The target is a bacterial DUF1292 domain-containing protein, possibly just one domain of it. The binding site spans its N-terminal loop, strands that mix acidic and hydrophobic side chains, and a helical surface bearing aromatic residues and lysines.

Target sequence: MIDKENLIILTDGKGNEIQMEFLDLIEYEGYEYVVMAEDGSDEVVIMEQVPNADGTTATYNDVLNDEVINRVFDIFKEKYK

Starting binder, a 126-residue nanobody: QVQLQESGGGLVAAGGSLRLSCAASGNDFIIIISGWYRQAPGKERELVASIFGPDETKYADSVKGRFTISRDNAKNTVYLAMASLKPEDTAVYYCAARVVEFISDTQGRYRLRDYWGQGTQVTVSS

Folding the sequences together gives this model.
């Protein structure tokens, strides 16, 4: 069993908590994207990380543009070559 | 599917050195975490060393300063250089990897998967 020490908690607008495994942070065209997986799922997802004005929290947005998703995954792959 | 193949185990005298290798093969995958675990008879499997991402390493206290984990991305291979070996290092050593795989199905998805090798015996004689 492999160690999952990079777990993070996302909270939706209703206060529901979703536990995610952080894999990497990728910068692309001035935006930050987090590569992660929901706990209990093997599906890898990308979300845009937007720091909030408080300087201590961030908002995570869905990425709906397939071209951006593909480019971020390409950068992620290249980083591990 | 990814397969992990260990090599480099064997019998060595105390104070000696060994280098374990773990080659990963398969289609379109990225290794996020790779590492070595060991299990001695009658004991639970324990982490020996791991590497997260490109260069973040961890070591069990019992091997710090004696073992070095490293990675060759071009070969998809992780190594464990073991020096100053002691009889208490005797165990089966398992390679493990946590990978992101591109699954080329009707929708093309990336999946997070764990893989283990079959183990290689390291025996350190007095």
């Amino acid at each position: 069993m492999i160690d999952k020490e990079n777990l993070i908690i996302l909270t939706d607008g209703k206060g529901n908590e979703i536990q995610m495994e952080f894999l990497d942070l990728i910068e692309y065209e001035g935006y930050e994207y987090v590569v992660m997986a929901e706990d209990g799922s093997d599906e890898v997802v990308i979300m845009e990380q937007v720091p909030n004005a408080d300087g201590t929290t961030a908002t995570y947005n869905d990425v709906l543009n397939d071209e951006v998703i593909n480019r971020v995954f390409d950068i992620f792959k290249e980083k591990y070559k | 599917q990814v397969q992990l193949q260990e090599s480099g185990g064997g019998l060595v005298a105390a104070g000696g050195s060994l280098r374990l290798s773990c080659a990963a093969s398969g289609n379109d995958f990225i290794i996020i975490i790779s590492g070595w675990y060991r299990q001695a008879p009658g004991k639970e499997r324990e982490l020996v060393a791991s590497i997260f991402g490109p260069d973040e390493t961890k070591y069990a206290d019992s091997v710090k300063g004696r073992f070095t984990i490293s990675r060759d991305n071009a070969k998809n291979t992780v190594y464990l250089a073991m020096a100053s070996l002691k009889p208490e290092d005797t165990a089966v050593y398992y390679c493990a990897a946590r990978v992101v795989e591109f699954i080329s199905d009707t929708q093309g998805r990336y999946r997070l998967r764990d893989y283990w090798g079959q183990g290689t015996q390291v025996t350190v004689s007095s």

Residues are numbered sequentially along each chain, not by an antibody scheme. Nothing here has been measured: every structure and effect comes from computational prediction. Each step makes one or more substitutions in the template, meaning the best binder so far, and compares the variant with it.

The first step is p.Phe52Val in CDR2, where the phenylalanine only grazes target Asn6, Phe22 and Leu23. In this variant, the predicted interaction is preserved. Valine rests against target Glu5, and the ring appears dispensable in this setting. With no gain, the template keeps Phe52.

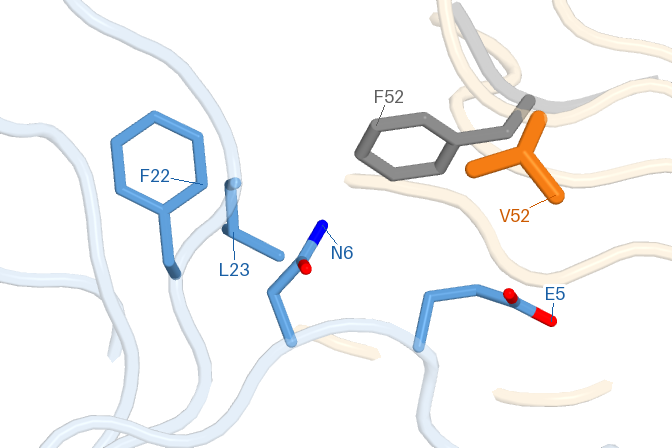
The p.Phe52Val site, with the old side chain in gray, the new one in orange, and target Glu5, Asn6, Phe22 and Leu23 in blue. Each close-up shows one of several predicted models, with close polar atoms joined by dashes; the discussion ignores those that don't recur across predictions.

Next comes p.Gly108Ala/p.Asp114Glu in CDR3. Gly108 has no stable target contact, while Asp114 lies against target Ile2. For binding, the pair is predicted to be beneficial. Glu114 touches target Met1 and Ile2 and hydrogen-bonds to the Ile2 backbone, while binder Tyr37 takes over from Trp116 against Ile2. Ala108 makes no stable contact at this stage. Glutamate's longer reach may explain the gain, although neither substitution is tested alone. Both enter the template.

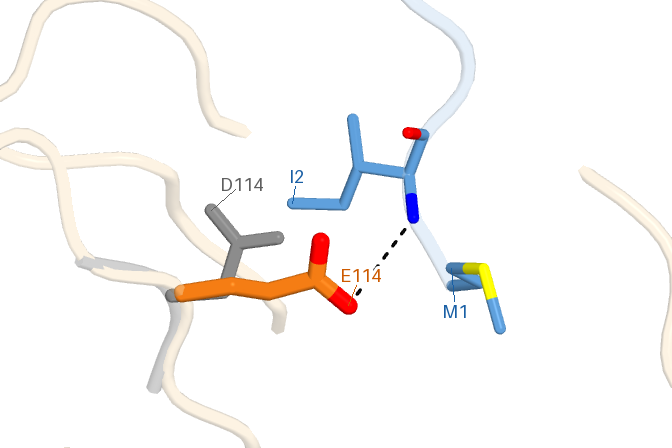
The p.Asp114Glu substitution beside target Met1 and Ile2.

In CDR2, p.Pro54Leu replaces a proline that scarcely reaches target Tyr80. The variant's modelled affinity is higher than the template's. Leucine packs against target Lys79 and Tyr80, probably because its longer nonpolar side chain can cover the lysine's hydrocarbon stem and the aromatic ring. Leu54 is carried forward.

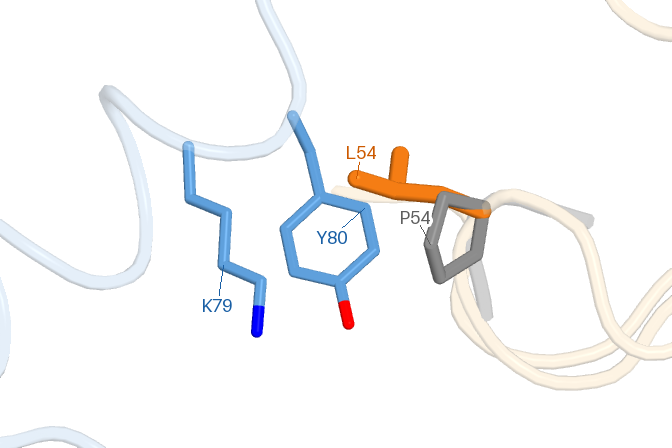
The p.Pro54Leu substitution with target Lys79 and Tyr80.

The step p.Ile32Leu/p.Gly53Tyr/p.Tyr110Leu/p.Arg111Pro spans all three CDRs. Ile32 contacts target Leu23, Phe76 and Tyr80, the last of which binder Gly53 brushes. Tyr110 meets target Val44, Phe73 and Lys77, and Arg111 forms a salt bridge with target Asp42. In this variant, the computed interaction is weakened. Leu32 keeps the same partners, and Tyr53 settles against target Lys79 and Tyr80 as binder Leu54 loses Tyr80. Leu110 retains a backbone hydrogen bond to target Val44 but loses Lys77, and Pro111 gives up the salt bridge. Competition within CDR2 or proline's constraint on CDR3 could be responsible. The template stays as it is.

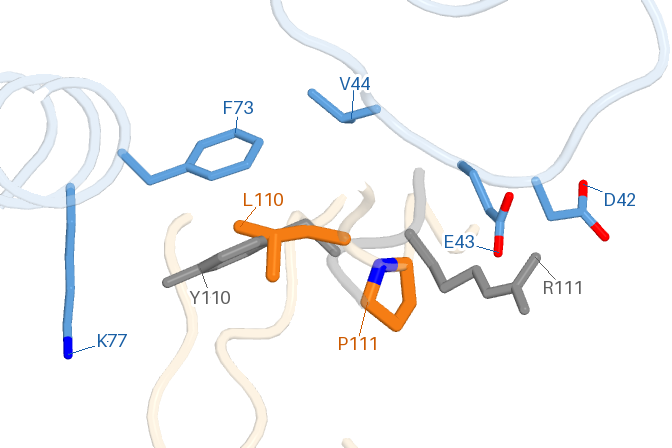
The p.Tyr110Leu/p.Arg111Pro substitutions near target Asp42, Val44, Phe73 and Lys77.

Another combination is p.Ile30Val/p.Gly53Arg/p.Asp55Ala/p.Phe102Pro. Ile30 in CDR1 lies against target Phe76, Lys77 and Tyr80, and Gly53 skims that tyrosine. Asp55 in CDR2 and Phe102 in CDR3 have no lasting target contacts. The combination is beneficial for predicted binding. Val30 keeps the same partners, while Arg53 reaches target Phe22 and Tyr80 and forms a salt bridge with Asp24, despite the nearby positive charge of target Lys79. Ala55 and Pro102 remain out of steady contact. Elsewhere, binder Ile103 gains target Glu43, and binder Arg111 loses its salt bridge. The new charge pair is a plausible cause, but this step cannot separate the four substitutions. All join the template.

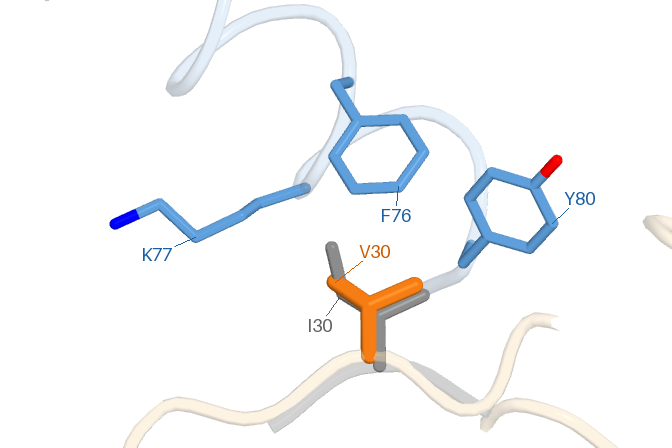
The p.Ile30Val substitution with target Phe76, Lys77 and Tyr80.

In CDR1, p.Ile33Tyr enlarges a residue in marginal contact with target Ile2 and Glu21. Predicted affinity is about the same as the template's. Tyrosine packs against target Ile2, while binder Lys58 loses its packing with target Glu5, so the changes may offset each other. Ile33 stays.

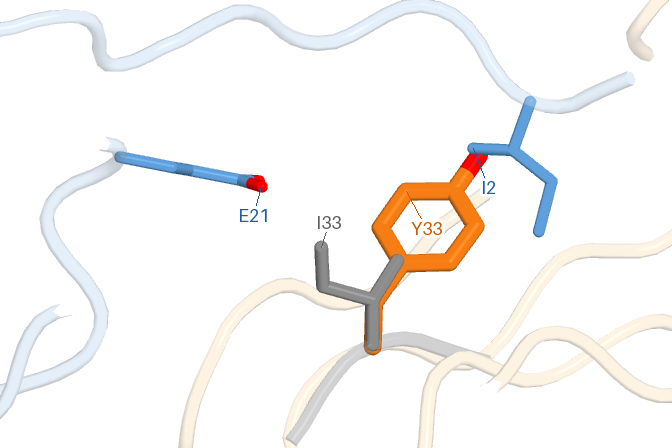
The p.Ile33Tyr substitution near target Ile2 and Glu21.

In CDR3, p.Gln107Pro removes a glutamine that leans on target Asn70. For binding, it is computed to be neutral. Proline finds no steady partner, suggesting that this contact contributes little. The substitution is not adopted.

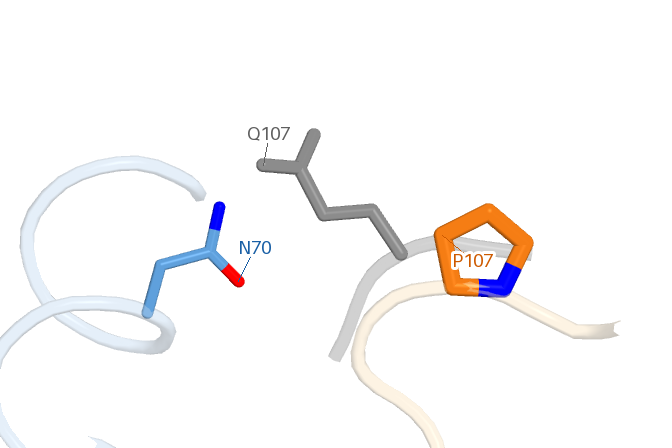
The p.Gln107Pro substitution and target Asn70.

The following step is p.Ile32Ala/p.Tyr110His. Ile32 sits against target Leu23, Phe76 and Tyr80; Tyr110 touches target Phe73 and hydrogen-bonds to Lys77 and the Val44 backbone. The variant's modelled interaction is preserved. Alanine only grazes target Leu23, but histidine keeps both hydrogen bonds and the Phe73 contact. One polar ring apparently stands in for another, though the contacts do not explain why shrinking Ile32 is tolerated. The template is unchanged.

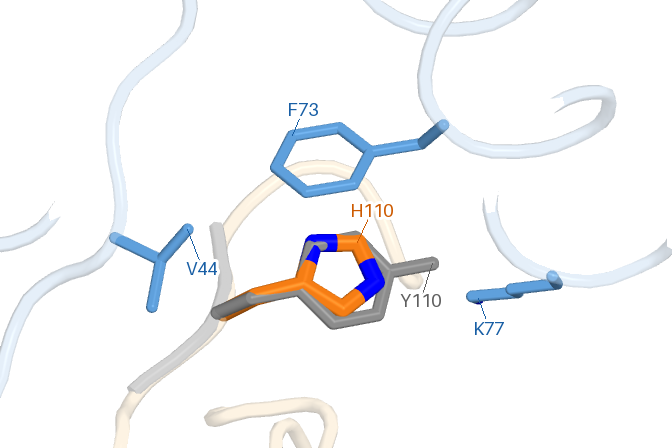
The p.Tyr110His substitution with target Val44, Phe73 and Lys77.

Back in CDR2, p.Arg53Gln/p.Leu54Phe changes two neighbours. Arg53 engages target Phe22, Asp24 and Tyr80, and Leu54 covers target Lys79 and Tyr80. The pair is predicted to be strongly detrimental to binding. Gln53 touches target Tyr80 and hydrogen-bonds to the Leu23 backbone, but cannot form the salt bridge. Phe54 lies against target Asp24, a poor partner for a nonpolar ring, and binder Phe52 loses target Phe22 and Leu23. Lost charge pairing and disturbed loop packing may both contribute. Neither substitution is kept.

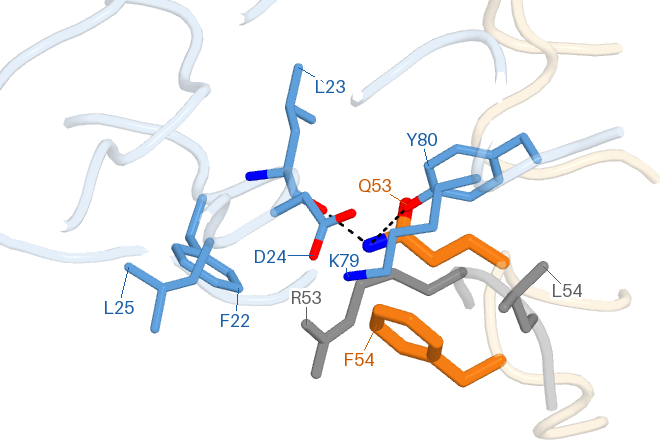
The p.Arg53Gln/p.Leu54Phe substitutions among target Phe22, Leu23, Asp24, Lys79 and Tyr80.

With p.Leu54Lys/p.Leu112Val, two leucines change: Leu54 against target Lys79 and Tyr80, and Leu112 in CDR3 against target Leu23 and Ala37. The expected affinity is lower than the template's. Lys54 retains only target Tyr80. Val112 keeps a backbone hydrogen bond with target Asp42 and still touches Leu23, but no longer reaches Ala37. Binder Phe52 and Arg53 also lose some packing. Repulsion from target Lys79, valine's shorter reach, or both could account for this, and the leucines stay.

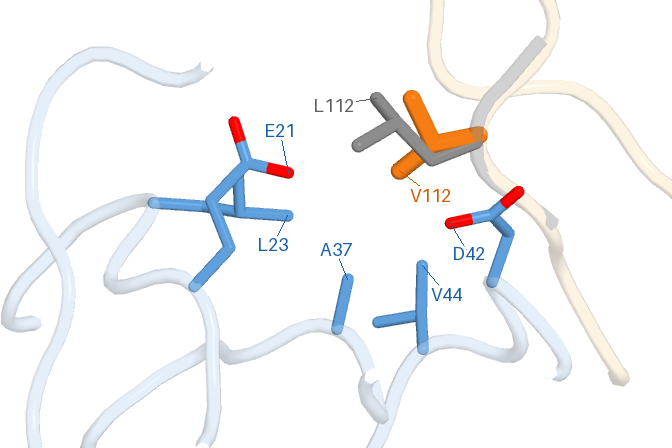
The p.Leu112Val substitution with target Leu23, Ala37 and Asp42.

The step p.Ile33Leu rearranges the branching of the side chain that skirts target Ile2 and Glu21. In this variant, the predicted interaction is essentially preserved. Leucine contacts target Ile2 and Glu5, while binder Phe52 trades target Asn6 for Glu5. As with tyrosine, extra contact here seems to bring no net benefit, and the template keeps isoleucine.

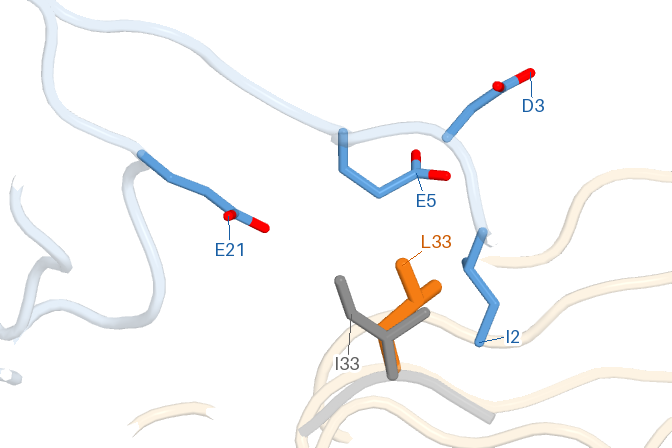
The p.Ile33Leu substitution near target Ile2, Asp3, Glu5 and Glu21.

Next, p.Arg53Ser/p.Ala97Tyr replaces the arginine paired with target Asp24 and a CDR3 alanine that just reaches target Ile2. For modelled binding, this is highly detrimental. Serine holds only target Tyr80, and Tyr97 adds no firm contact despite its size. Binder Ile32 and Phe52 both lose target Leu23, and Phe52 also loses target Phe22. Removing arginine is the likelier cause, though a cost from the bulky tyrosine cannot be excluded. The variant is set aside.

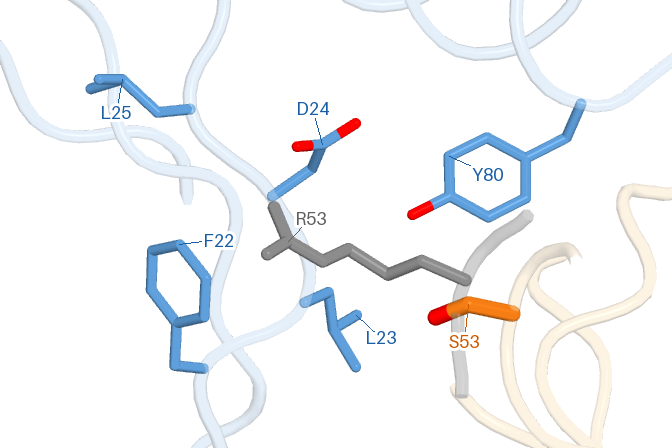
The p.Arg53Ser substitution with target Phe22, Leu23, Asp24 and Tyr80.

The single substitution p.Arg53Thr alters just the residue that spans target Phe22, Asp24 and Tyr80. Computed affinity is far lower than the template's. Threonine keeps only the Tyr80 contact, and binder Val30, Ile32 and Phe52 each lose some packing. This isolates the importance of Arg53, which remains in the template. Length and positive charge together probably explain it, since threonine, serine and glutamine all lack that combination.

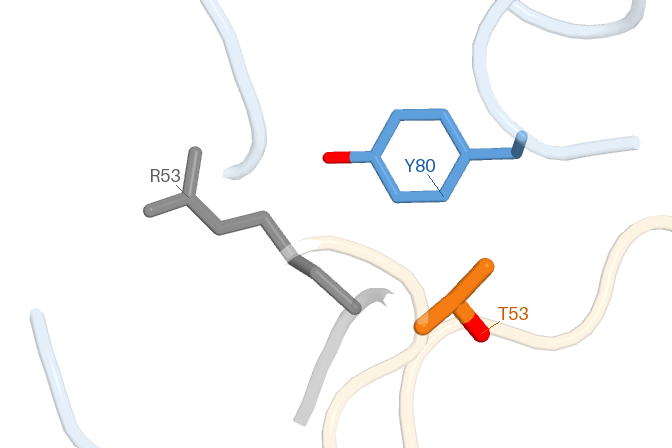
The p.Arg53Thr substitution beside target Tyr80, with the old binder laid onto the new pose.

In CDR1, p.Ile31Val/p.Ile33Tyr changes two lightly engaged residues, Ile31 near target Tyr80 and Ile33 near target Ile2 and Glu21. The interaction is predicted to be preserved. Val31 remains peripheral, and Tyr33 again meets target Ile2 as binder Lys58 loses packing with target Glu5. Both positions appear tolerant, and the template does not change.

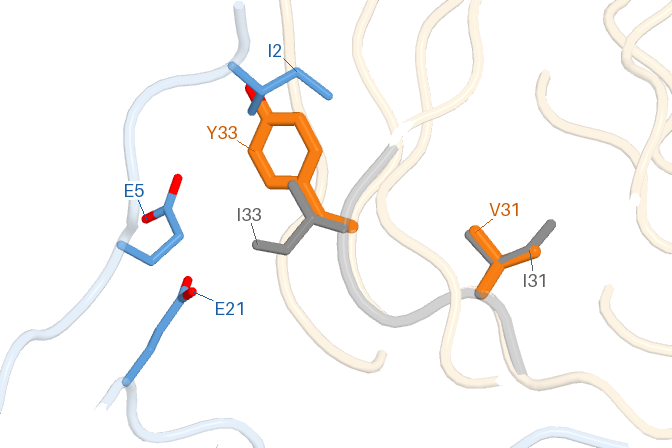
The p.Ile31Val/p.Ile33Tyr substitutions with target Ile2, Glu5 and Glu21.

The step p.Phe52Trp/p.Arg111Tyr involves CDR2 and CDR3. In the current template, Phe52 packs against target Asn6, Phe22 and Leu23, whereas Arg111 only brushes target Asp42, Glu43 and Val44. The pair is severely detrimental to predicted binding. Tyr111 gains packing with target Asp42 and Glu43, but Trp52 hardly touches the phenylalanine's former partners. The larger ring may fit poorly, or removing a positive charge beside acidic residues may be costly. Neither substitution is carried forward.

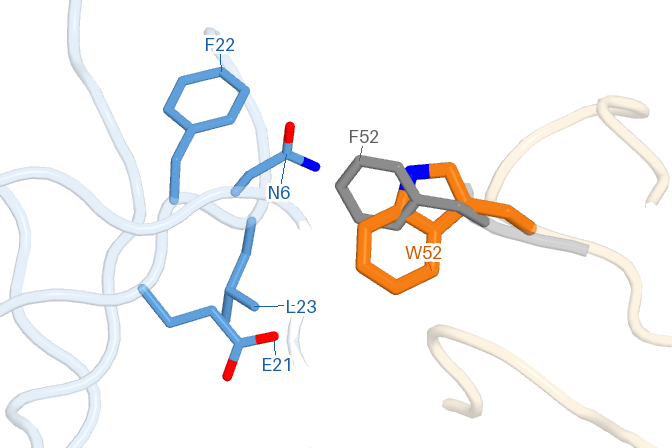
The p.Phe52Trp substitution among target Asn6, Glu21, Phe22 and Leu23.

Now p.Tyr110Leu is tried alone, replacing the ring that touches target Phe73 and hydrogen-bonds to Lys77. The variant's modelled affinity is about equal to the template's. Leucine loses that bond, but keeps the backbone hydrogen bond to target Val44 and packs against Val44, Ile46 and Phe73. Tyrosine, histidine and leucine all share the backbone pairing and the Phe73 contact, which may be what matters here. The result also suggests that Leu110 alone does not explain the earlier setback that included it. Tyr110 stays.

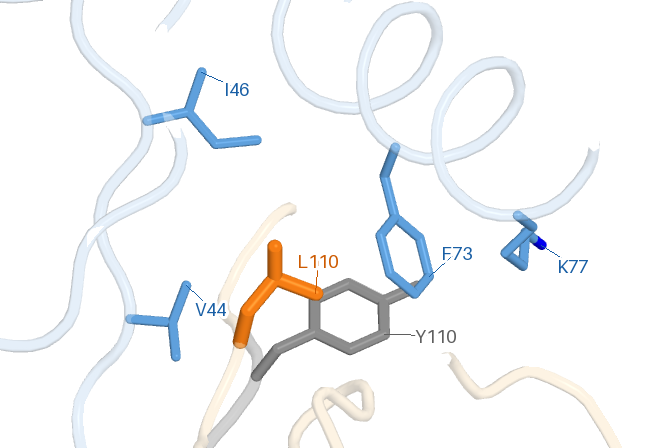
The p.Tyr110Leu substitution with target Val44, Ile46, Phe73 and Lys77.

In p.Val30Phe/p.Arg98Tyr/p.Ile103Arg/p.Arg111Gln, one CDR1 residue changes along with three in CDR3. Val30 contacts target Phe76, Lys77 and Tyr80. Arg98 forms a salt bridge with target Glu21 and a hydrogen bond to the Ile2 backbone. Ile103 rests on target Glu43, which binder Arg111 grazes. In this variant, the computed interaction is greatly weakened. Phe30 keeps the same partners, Tyr98 touches target Ile2 without either polar bond, and Arg103 and Gln111 make only glancing contact. Binder Asp28 loses its salt bridge to target Lys77, and binder Val100 loses target Val44. The missing polar bonds offer a likely explanation, but no single substitution can be blamed. The template is retained.

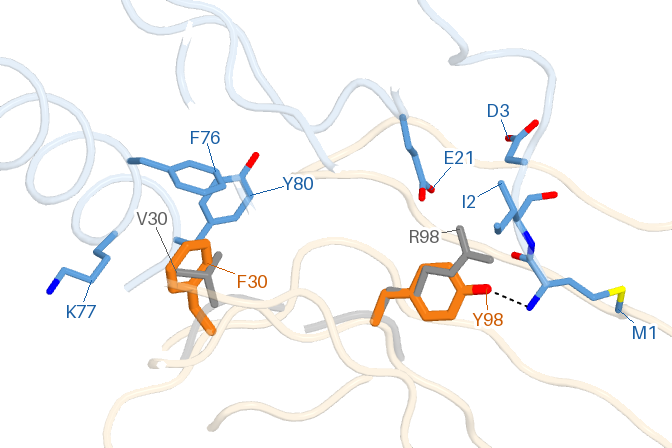
The p.Val30Phe/p.Arg98Tyr substitutions with target Ile2, Glu21, Phe76, Lys77 and Tyr80.

The best design overall carries p.Ile30Val/p.Gly53Arg/p.Pro54Leu/p.Asp55Ala/p.Phe102Pro/p.Gly108Ala/p.Asp114Glu. It is predicted to bind far better than the starting nanobody, and its interface is modelled with confidence.

Its sequence: QVQLQESGGGLVAAGGSLRLSCAASGNDFVIIISGWYRQAPGKERELVASIFRLAETKYADSVKGRFTISRDNAKNTVYLAMASLKPEDTAVYYCAARVVEPISDTQARYRLREYWGQGTQVTVSS

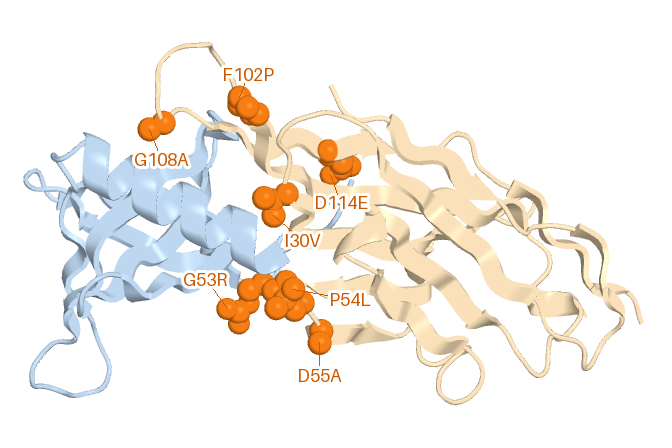
The whole final complex, with the target in pale blue, the binder in pale orange and side chains that differ from the start as orange spheres.

Against this target, the predictions favor hydrophobic packing flanked by matched charges. The clearest preferences are in CDR2: a long, positive arginine at binder position 53 to reach target Asp24, and a nonpolar leucine at 54 against target Lys79 and Tyr80. Binder Phe52 covers target Phe22 and Leu23, while aliphatic residues at binder positions 30 and 32 meet target Phe76 and Tyr80.

In CDR3, the favored arrangement has Arg98 paired with target Glu21, Leu112 reaching target Leu23 and Ala37, and Glu114 bonding to the target's N-terminal backbone, although the evidence for each comes from combined substitutions. The backbones of binder residues 110 and 112 pair with target Val44 and Asp42, and position 110 accepts tyrosine, histidine or leucine. Binder positions 31, 33 and 107 tolerate the substitutions tried without benefiting.

Above all, the predictions argue against replacing Arg53 with a shorter, neutral residue. With less certainty, they also disfavor tryptophan at binder position 52, lysine or phenylalanine at 54, losing the arginine at 98 or 111, and shortening Leu112.